The target is a TetR family transcriptional regulator from Streptomyces.

Target sequence: MAMDKRPRRAPQEADRRRDSGRTRERIISAAVGEFSAHGYSGARVTRIAKAAGVNAQLISYHFDGKAGLYQAVLQRGTSALDPLPAADRPLSDIAADYVRITGRNADITRLLAWEGLGDTPEAGEHTDIDRHGQGRAAFMRGVVDQLRGRQAAGEFPADLDSGHLLFALYAMASAPVLLPQVARQIFGADADRDDFQEAFAQQVARLVEHLATPPAAP

Starting minibinder sequence: MSKFKGKFGLSLEQLLELAAELVAEYKAQGMSDWDVKNKTMDEIELHTDDEALLDVVEAVVKKMAAA

A model of the two together, with the target as the first chain:
């Protein structure tokens, strides 16, 4: 017997397309929050549906269940975290901006940490988890290539491996989101101040300044 | 394959019966405790949207998967 949980259709053809696109975006946004807070194993499609203002059958219809929704969330979220930096900006400014971006996208940052701790479905024959990993790997290679170009142009010392530098910057940028208990141990109540993230971004910029060589004056 | 396929709004007793069948099936396939619990609960969510029922069933499934 066919399942009878099909979602209601949109009212008009053009409105259905616009409403479906907006509905898909609401579901993905709600899913980011749920997976961020609970990991894959703790997440509930029913809570996602409620937060998005849809019934759960709509999620099954559009995303191939929880695993498919999780893949869509990973793919969308990594695009938000990883804009390629403009090549003409100082590396210190880019590092500070990455701290700011990871803080403003704390849910995505936390979701990636859950993946790193193994709370993620194993890739199956019908999931796009490999495509998420391939897209992010390609992005990371692009950033490493840009760092190598900056190094060749003299922006930082030749003995710093660009891959390790990127990995270190990622760790520093994500630490306030992933290790808030450590921040509270270091700073006490000041770790909870509204300006903490910006103060940290400025300190990361200073660290990078000590590594970078300014471009030659024209 | 399940006698509950396509049914929604199952009672707690029906959900627990389904969960026990799924856990046994997935353990027989050699799945890890993580996969047993998550695949079982993914299927259970197709049959109810009652959060209180899901909380109870998940607690039981976690114990069954680890047993």
């Amino acid at each position: 017997m066919a399942m009878d949980k099909r979602p209601r259709r949109a009212p008009q053809e053009a409105d259905r397309r616009r409403d479906s696109g907006r509905t898909r975006e609401r579901i993905i946004s709600a899913a980011v929050g749920e997976f961020s807070a609970h990991g894959y194993s703790g997440a509930r499609v029913t809570r996602i549906a409620k937060a998005a203002g849809v019934n759960a059958q709509l999620i099954s219809y559009h995303f191939d269940g929880k695993a498919g929704l999780y893949q869509a969330v990973l793919q969308r979220g990594t695009s938000a975290l990883d804009p390629l930096p403009a090549a003409d900006r100082p590396l210190s400014d880019i590092a500070a901006d990455y701290v700011r971006i990871t803080g403003r996208n704390a849910d995505i940052t936390r979701l990636l940490a859950w993946e790193g701790l193994g709370d993620t479905p194993e890739a199956g024959e019908h999931t796009d988890i490999d495509r998420h990993g391939q897209g992010r790997a390609a992005f990371m290679r692009g950033v490493v290539d840009q760092l190598r170009g900056r190094q060749a142009a003299g922006e930082f010392p030749a003995d710093l491996d660009s891959g390790h530098l990127l990995f270190a910057l990622y760790a520093m940028a994500s630490a306030p989101v992933l290790l808030p208990q450590v921040a509270r141990q270091i700073f006490g109540a000041d770790a909870d101040r509204d300006d903490f993230q910006e103060a940290f971004a400025q300190q990361v910029a200073r660290l990078v300044e000590h590594l970078a060589t300014p471009p030659a004056a024209p | 394959m399940s006698k509950f396929k396509g049914k929604f709004g199952l009672s707690l007793e029906q959900l627990l019966e389904l969960a026990a069948e799924l856990v046994a099936e997935y353990k027989a396939q050699g799945m890890s405790d993580w996969d047993v619990k998550n695949k079982t609960m993914d299927e259970i969510e197709l049959h109810t949207d009652d959060e209180a029922l899901l909380d109870v069933v998940e607690a039981v499934v976690k114990k069954m998967a680890a047993a």

All structures here are computed, and each mutation's effect is inferred from the modelled complex rather than measured.

The first candidate carries D42->W, in the binder's second helix, and predicted binding is improved. The aspartate hydrogen-bonds to target Y40 and forms a salt bridge with target K66. Tryptophan gives up those polar bonds and lies against target V45, I59, G65, K66 and L69. Covering this largely nonpolar patch with a broad ring probably outweighs the lost charge pair. Elsewhere, binder S32 gains a hydrogen bond to target E122, while binder W34 loses one to target D119. This candidate becomes the incumbent, the best design so far and the basis for further mutations.

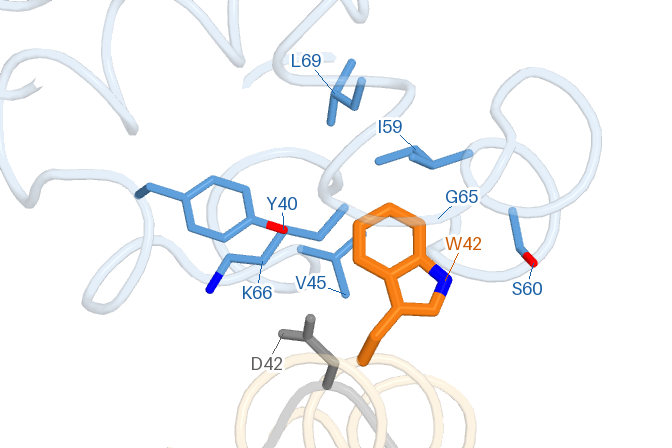
D42->W, with the old side chain in gray, the new one in orange, and target Y40, V45, I59, S60, G65, K66 and L69 in blue. In every panel, a dashed line is a polar contact in that particular model; the text counts only contacts that most of the models share.

Combining M1->G with D35->R greatly reduces predicted binding. Binder M1 has no lasting contact with the target, whereas D35, in helix 2, sits near the similarly charged target E122. The mutated binder cannot be placed reliably, so no new contacts help to apportion the blame.

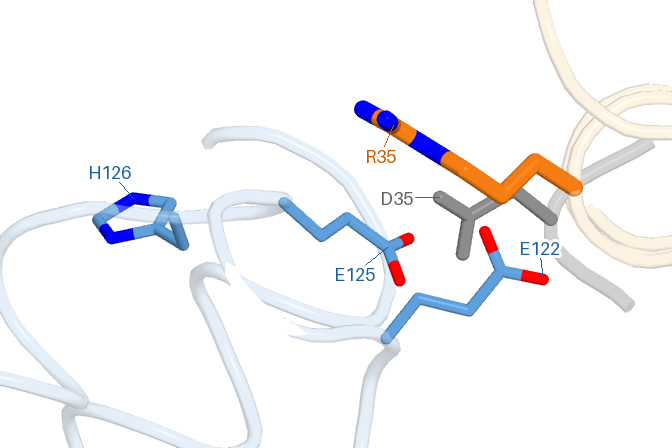
D35->R beside target E122, E125 and H126.

With D35->R alone, predicted binding is again sharply reduced. Locally the change looks attractive, since arginine forms a salt bridge with target E122 and a hydrogen bond to the backbone of target T120. However, binder K37 loses its hydrogen bond to the backbone of target S41, and binder N38 comes away from target Y40. The new charge pair may be bought at the expense of the helix's overall fit.

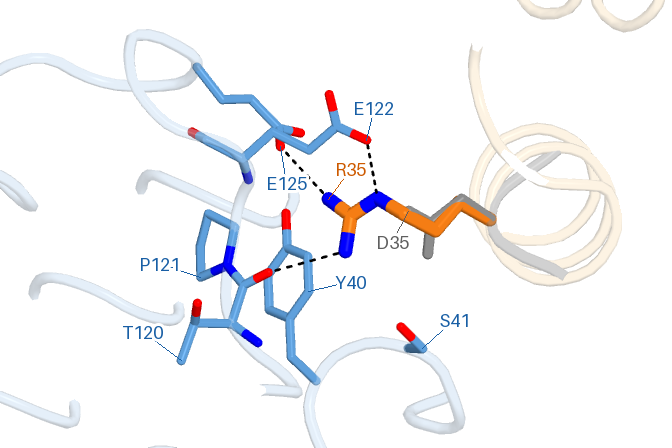
D35->R, with the old binder overlaid on the new pose, near target Y40, S41, T120 and E122.

The next candidate pairs W34->S in helix 2 with E58->S in helix 3, and predicted binding is greatly reduced. Binder W34 rests against target Y40, S41, D119, T120 and E122, and binder E58 forms a salt bridge with target R44. The short serines only graze target E122 and R44, respectively. This candidate alone cannot tell us which loss matters.

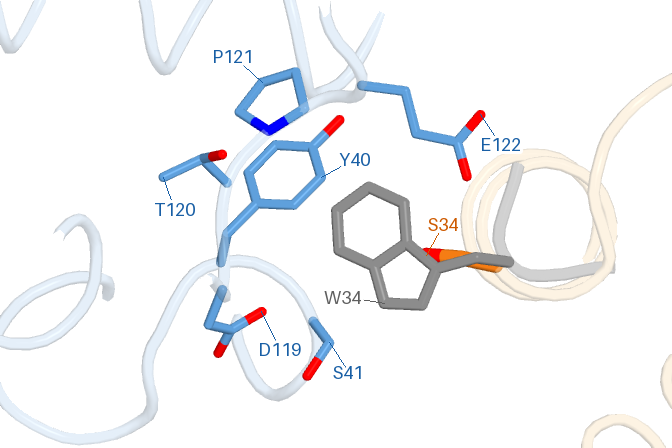
W34->S among target Y40, S41, D119, T120, P121 and E122.

When W34->S is joined by F8->K, in a binder loop, predicted binding is improved. F8 has no consistent partner, but the lysine hydrogen-bonds to target Q57. Although S34 again gives up the tryptophan's packing, binder N38 now touches target K66 and binder W42 extends its contact to target S60. The ring at position 34 is therefore dispensable in this setting, which casts suspicion on E58->S in the previous candidate. Both mutations enter the incumbent, though neither can be credited separately.

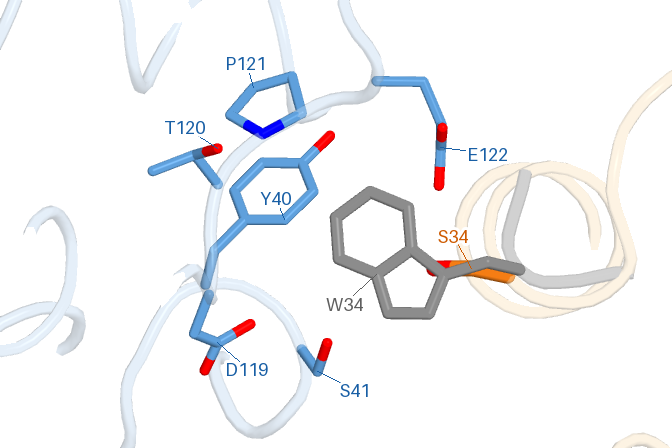
W34->S with target Y40, S41 and D119 through E122.

Introducing D35->F and E45->A, both in helix 2, leaves predicted binding much reduced. Binder E45 lies against target R44, V45 and T46, hydrogen-bonding to the backbone of the latter two and to the T46 side chain. Alanine cannot make those bonds, a plausible cause of the drop. Still, the complex is too uncertain to inspect, and binder F35 may contribute.

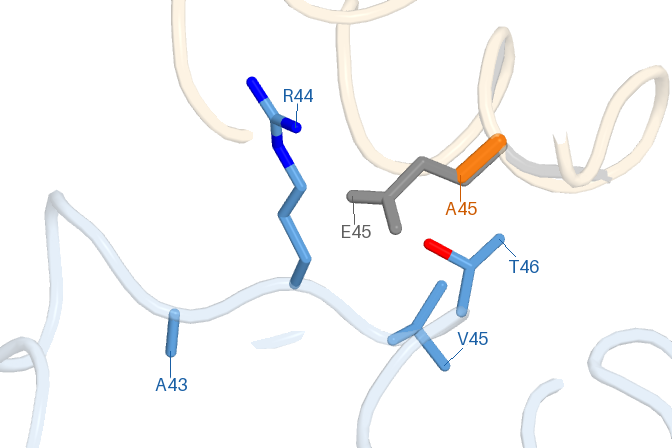
E45->A, overlaid on the earlier design's pose, with target A43, R44, V45 and T46.

The single mutation N38->K, also in helix 2, strongly reduces predicted binding. The asparagine touches and hydrogen-bonds to target K66. Lysine would replace a neutral hydrogen-bond partner with a positive charge beside another positive charge. Repulsion is a reasonable inference, although no dependable arrangement of the complex emerges to confirm it.

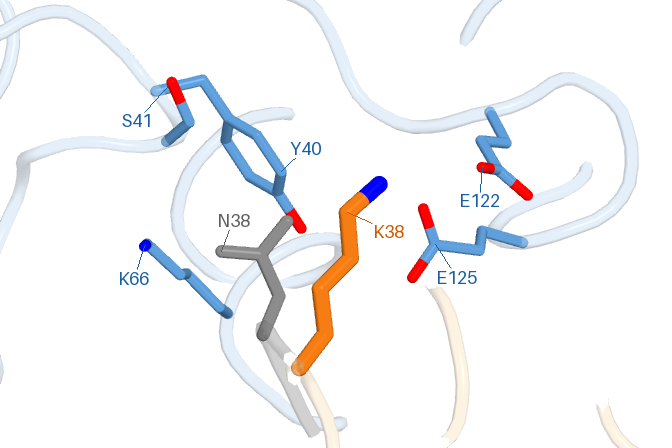
N38->K near target Y40, S41, K66, E122 and E125.

With M1->G by itself, predicted binding is essentially unchanged. Neither methionine nor glycine engages the target steadily at this end of the binder, and the incumbent stays as it is.

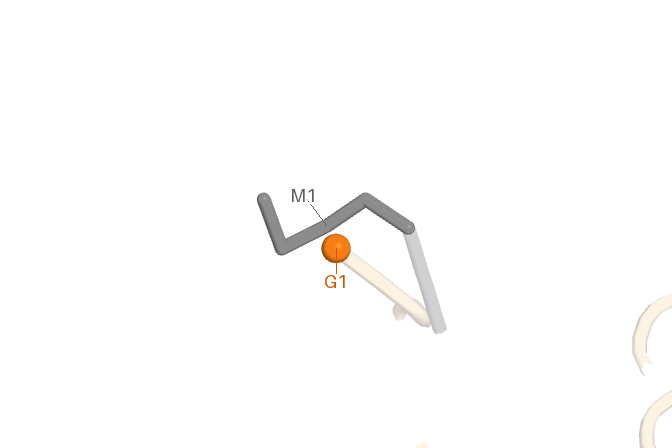
M1->G, with no target residue close enough to be drawn.

Another candidate combines E45->Y with E51->D, and predicted binding is reduced by a wide margin. Binder E51, in helix 3, forms salt bridges with target R44 and R47, and aspartate keeps its charge but shortens its reach. Tyrosine at position 45 puts a bulky ring where a carboxylate meets the target backbone. Either change could be costly, and the binder's placement becomes too doubtful to separate them.

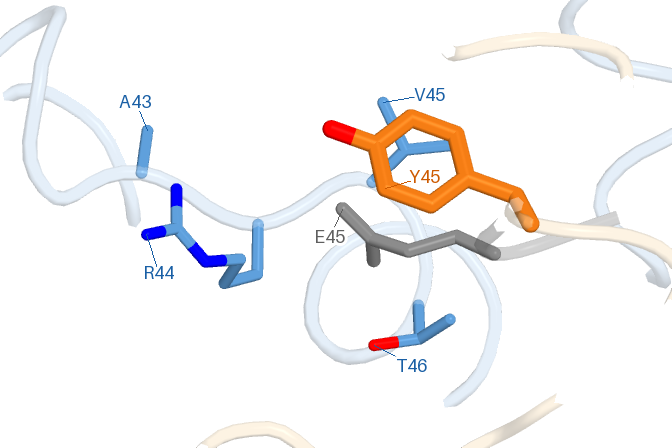
E45->Y beside target A43, R44, V45 and T46.

After L46->K in helix 2, predicted binding is reduced. The leucine rests on target A56 while its backbone hydrogen-bonds to target Q57. Lysine instead lies against target Q57 and hydrogen-bonds to target S60. The new polar bond apparently does not repay the loss of leucine's interactions.

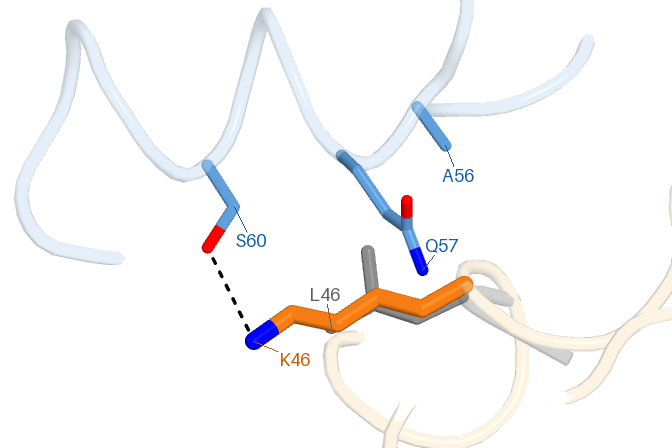
L46->K with target A56, Q57 and S60.

In helix 3, L53->K leaves predicted binding about the same. Neither side chain keeps up any contact with the target, which probably explains why the added charge matters so little. The incumbent retains its leucine.

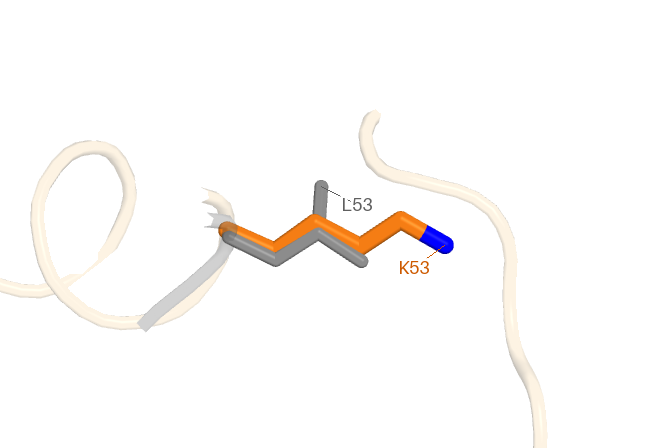
L53->K, with no target residue near enough to appear.

Together, K37->E and L46->Q reduce predicted binding. Glutamate at binder position 37, in helix 2, might seem a good match for nearby target K66, yet it finds no stable partner, and the hydrogen bond to the backbone of target S41 disappears. Binder Q46 still touches target A56 but lacks the backbone bond to target Q57. An interaction is thus lost at each position, and both may share the cost.

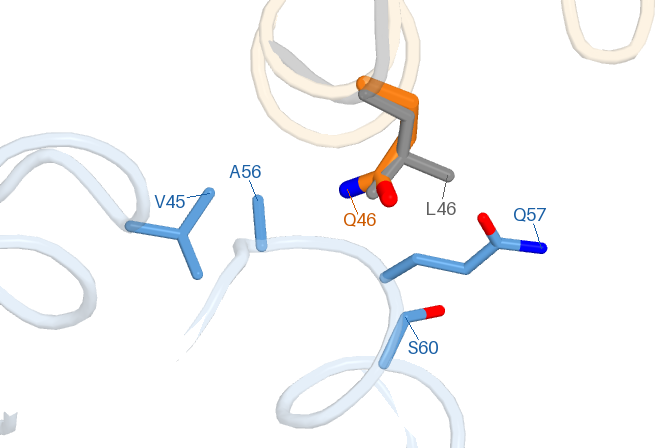
L46->Q near target V45, A56, Q57 and S60.

For the candidate with L46->V and E58->F, predicted binding is severely reduced. Valine is shorter than leucine and less at home in a helix, so it may fit poorly against target A56. Phenylalanine cannot replace the salt bridge from binder E58 to target R44. This is the second large drop that accompanies removal of E58, but neither isolates it, and here the modelled complex is too unreliable to show the cause.

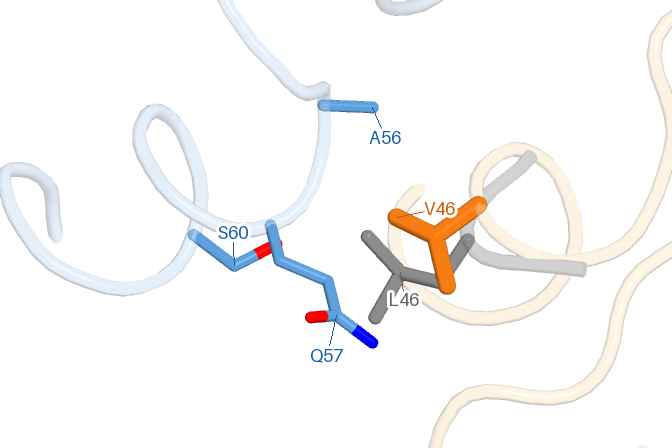
L46->V beside target A56, Q57 and S60.

Applying K8->F and W42->D restores two starting residues, and predicted binding is reduced. Binder F8 only brushes target Q57, where the lysine makes a hydrogen bond. Binder D42 touches target K66 and hydrogen-bonds to its backbone, but loses the tryptophan's contacts with target V45, I59, S60, G65 and L69. The result agrees with the earlier gain from D42->W alone, while the share due to position 8 remains unknown.

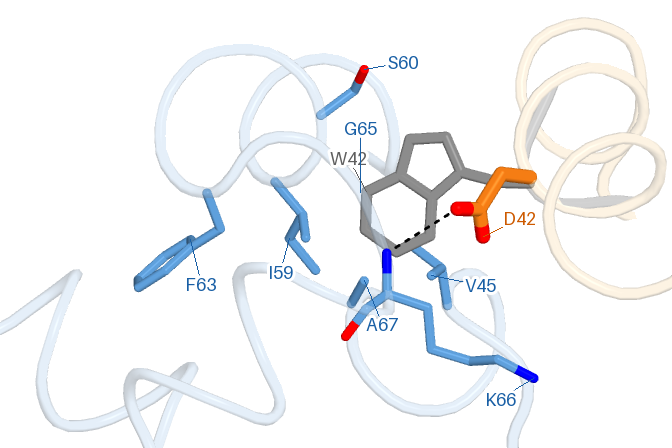
W42->D among target V45, I59, S60, F63, G65, K66 and A67.

Pairing M1->G with D35->E improves predicted binding. Binder position 1 still has no regular partner. Binder D35 lies close to two target acids, E122 and E125, and rests on E122. The longer glutamate rests on target E125 and is no longer close to E122, which may ease repulsion, though one like-charge pairing remains. Since M1->G alone makes little difference, D35->E is the likelier source of the gain. Both mutations pass into the incumbent.

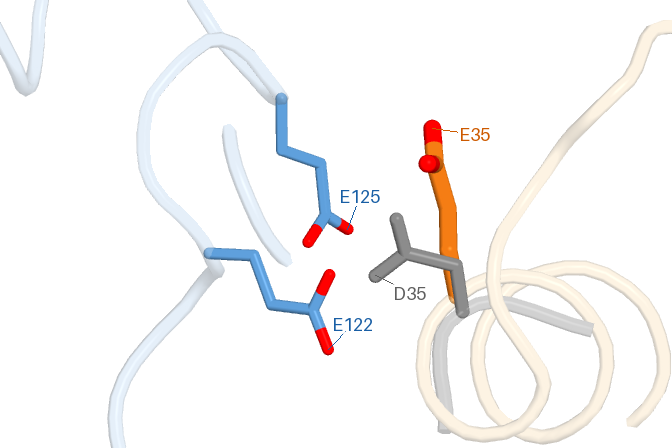
D35->E with target E122 and E125.

With S34->Y and E45->V, predicted binding is greatly reduced. Tyrosine returns a large ring to a position where serine scarcely reaches target E122. Valine lacks the carboxylate that hydrogen-bonds to target V45 and T46. No trustworthy placement of the binder results, just as with alanine and tyrosine at position 45. That pattern points to the loss of binder E45, although a second mutation accompanies it every time.

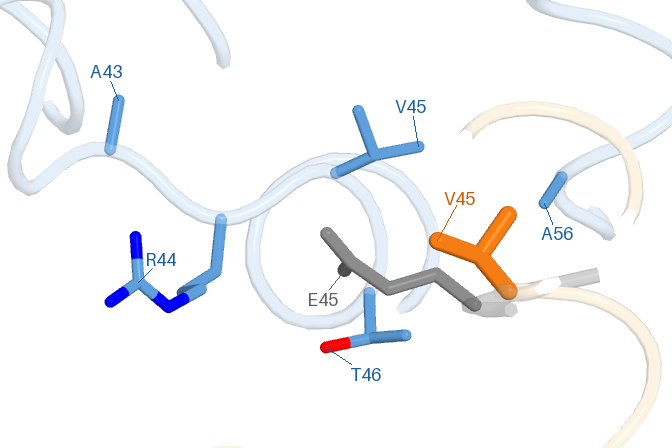
E45->V near target A43, R44, V45, T46 and A56.

The best design overall carries M1->G, F8->K, W34->S, D35->E and D42->W. Its predicted binding is greatly improved over the start, and its interface is modelled with confidence.

Final minibinder sequence: GSKFKGKKGLSLEQLLELAAELVAEYKAQGMSDSEVKNKTMWEIELHTDDEALLDVVEAVVKKMAAA

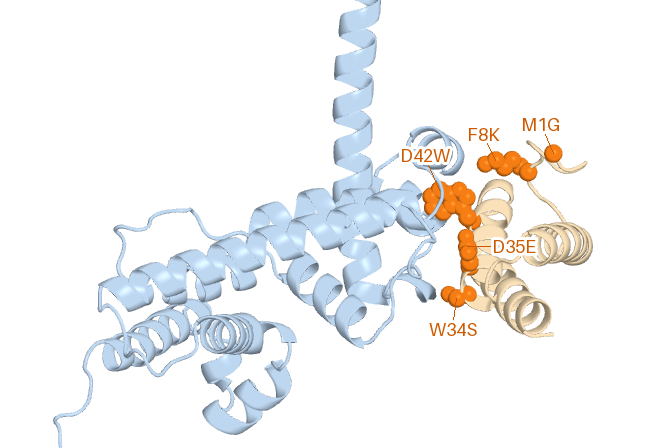
The whole final complex, with the target in pale blue, the binder in pale orange, and the side chains that differ from the start as orange spheres.

For this target, the predictions favor a binder whose second helix combines a nonpolar anchor with well-placed hydrogen bonds. The clearest preference is for a large aromatic side chain, tryptophan, at binder position 42, covering the patch around target V45, I59 and L69. Along the same helix, they favor glutamate at 45 against the backbone of target V45 and T46, neutral asparagine at 38 beside target K66, and leucine at 46 on target A56. Glutamate appears the best of the residues tried at binder position 35. Lysines at binder positions 37 and 8 supply hydrogen bonds to target S41 and Q57, though neither is tested alone. On helix 3, the favored designs keep the acids E51, D55 and E58 around target R44, with E51 also reaching target R47.

The predictions argue against arginine at binder position 35 and lysine at 38 or 46, and, less directly, against replacing binder E45 or E58. Binder positions 1 and 53 tolerate the changes tried, and position 34 can do without its ring when K8 is present. A new salt bridge or hydrogen bond is no guarantee of better predicted binding when existing contacts are lost along the way.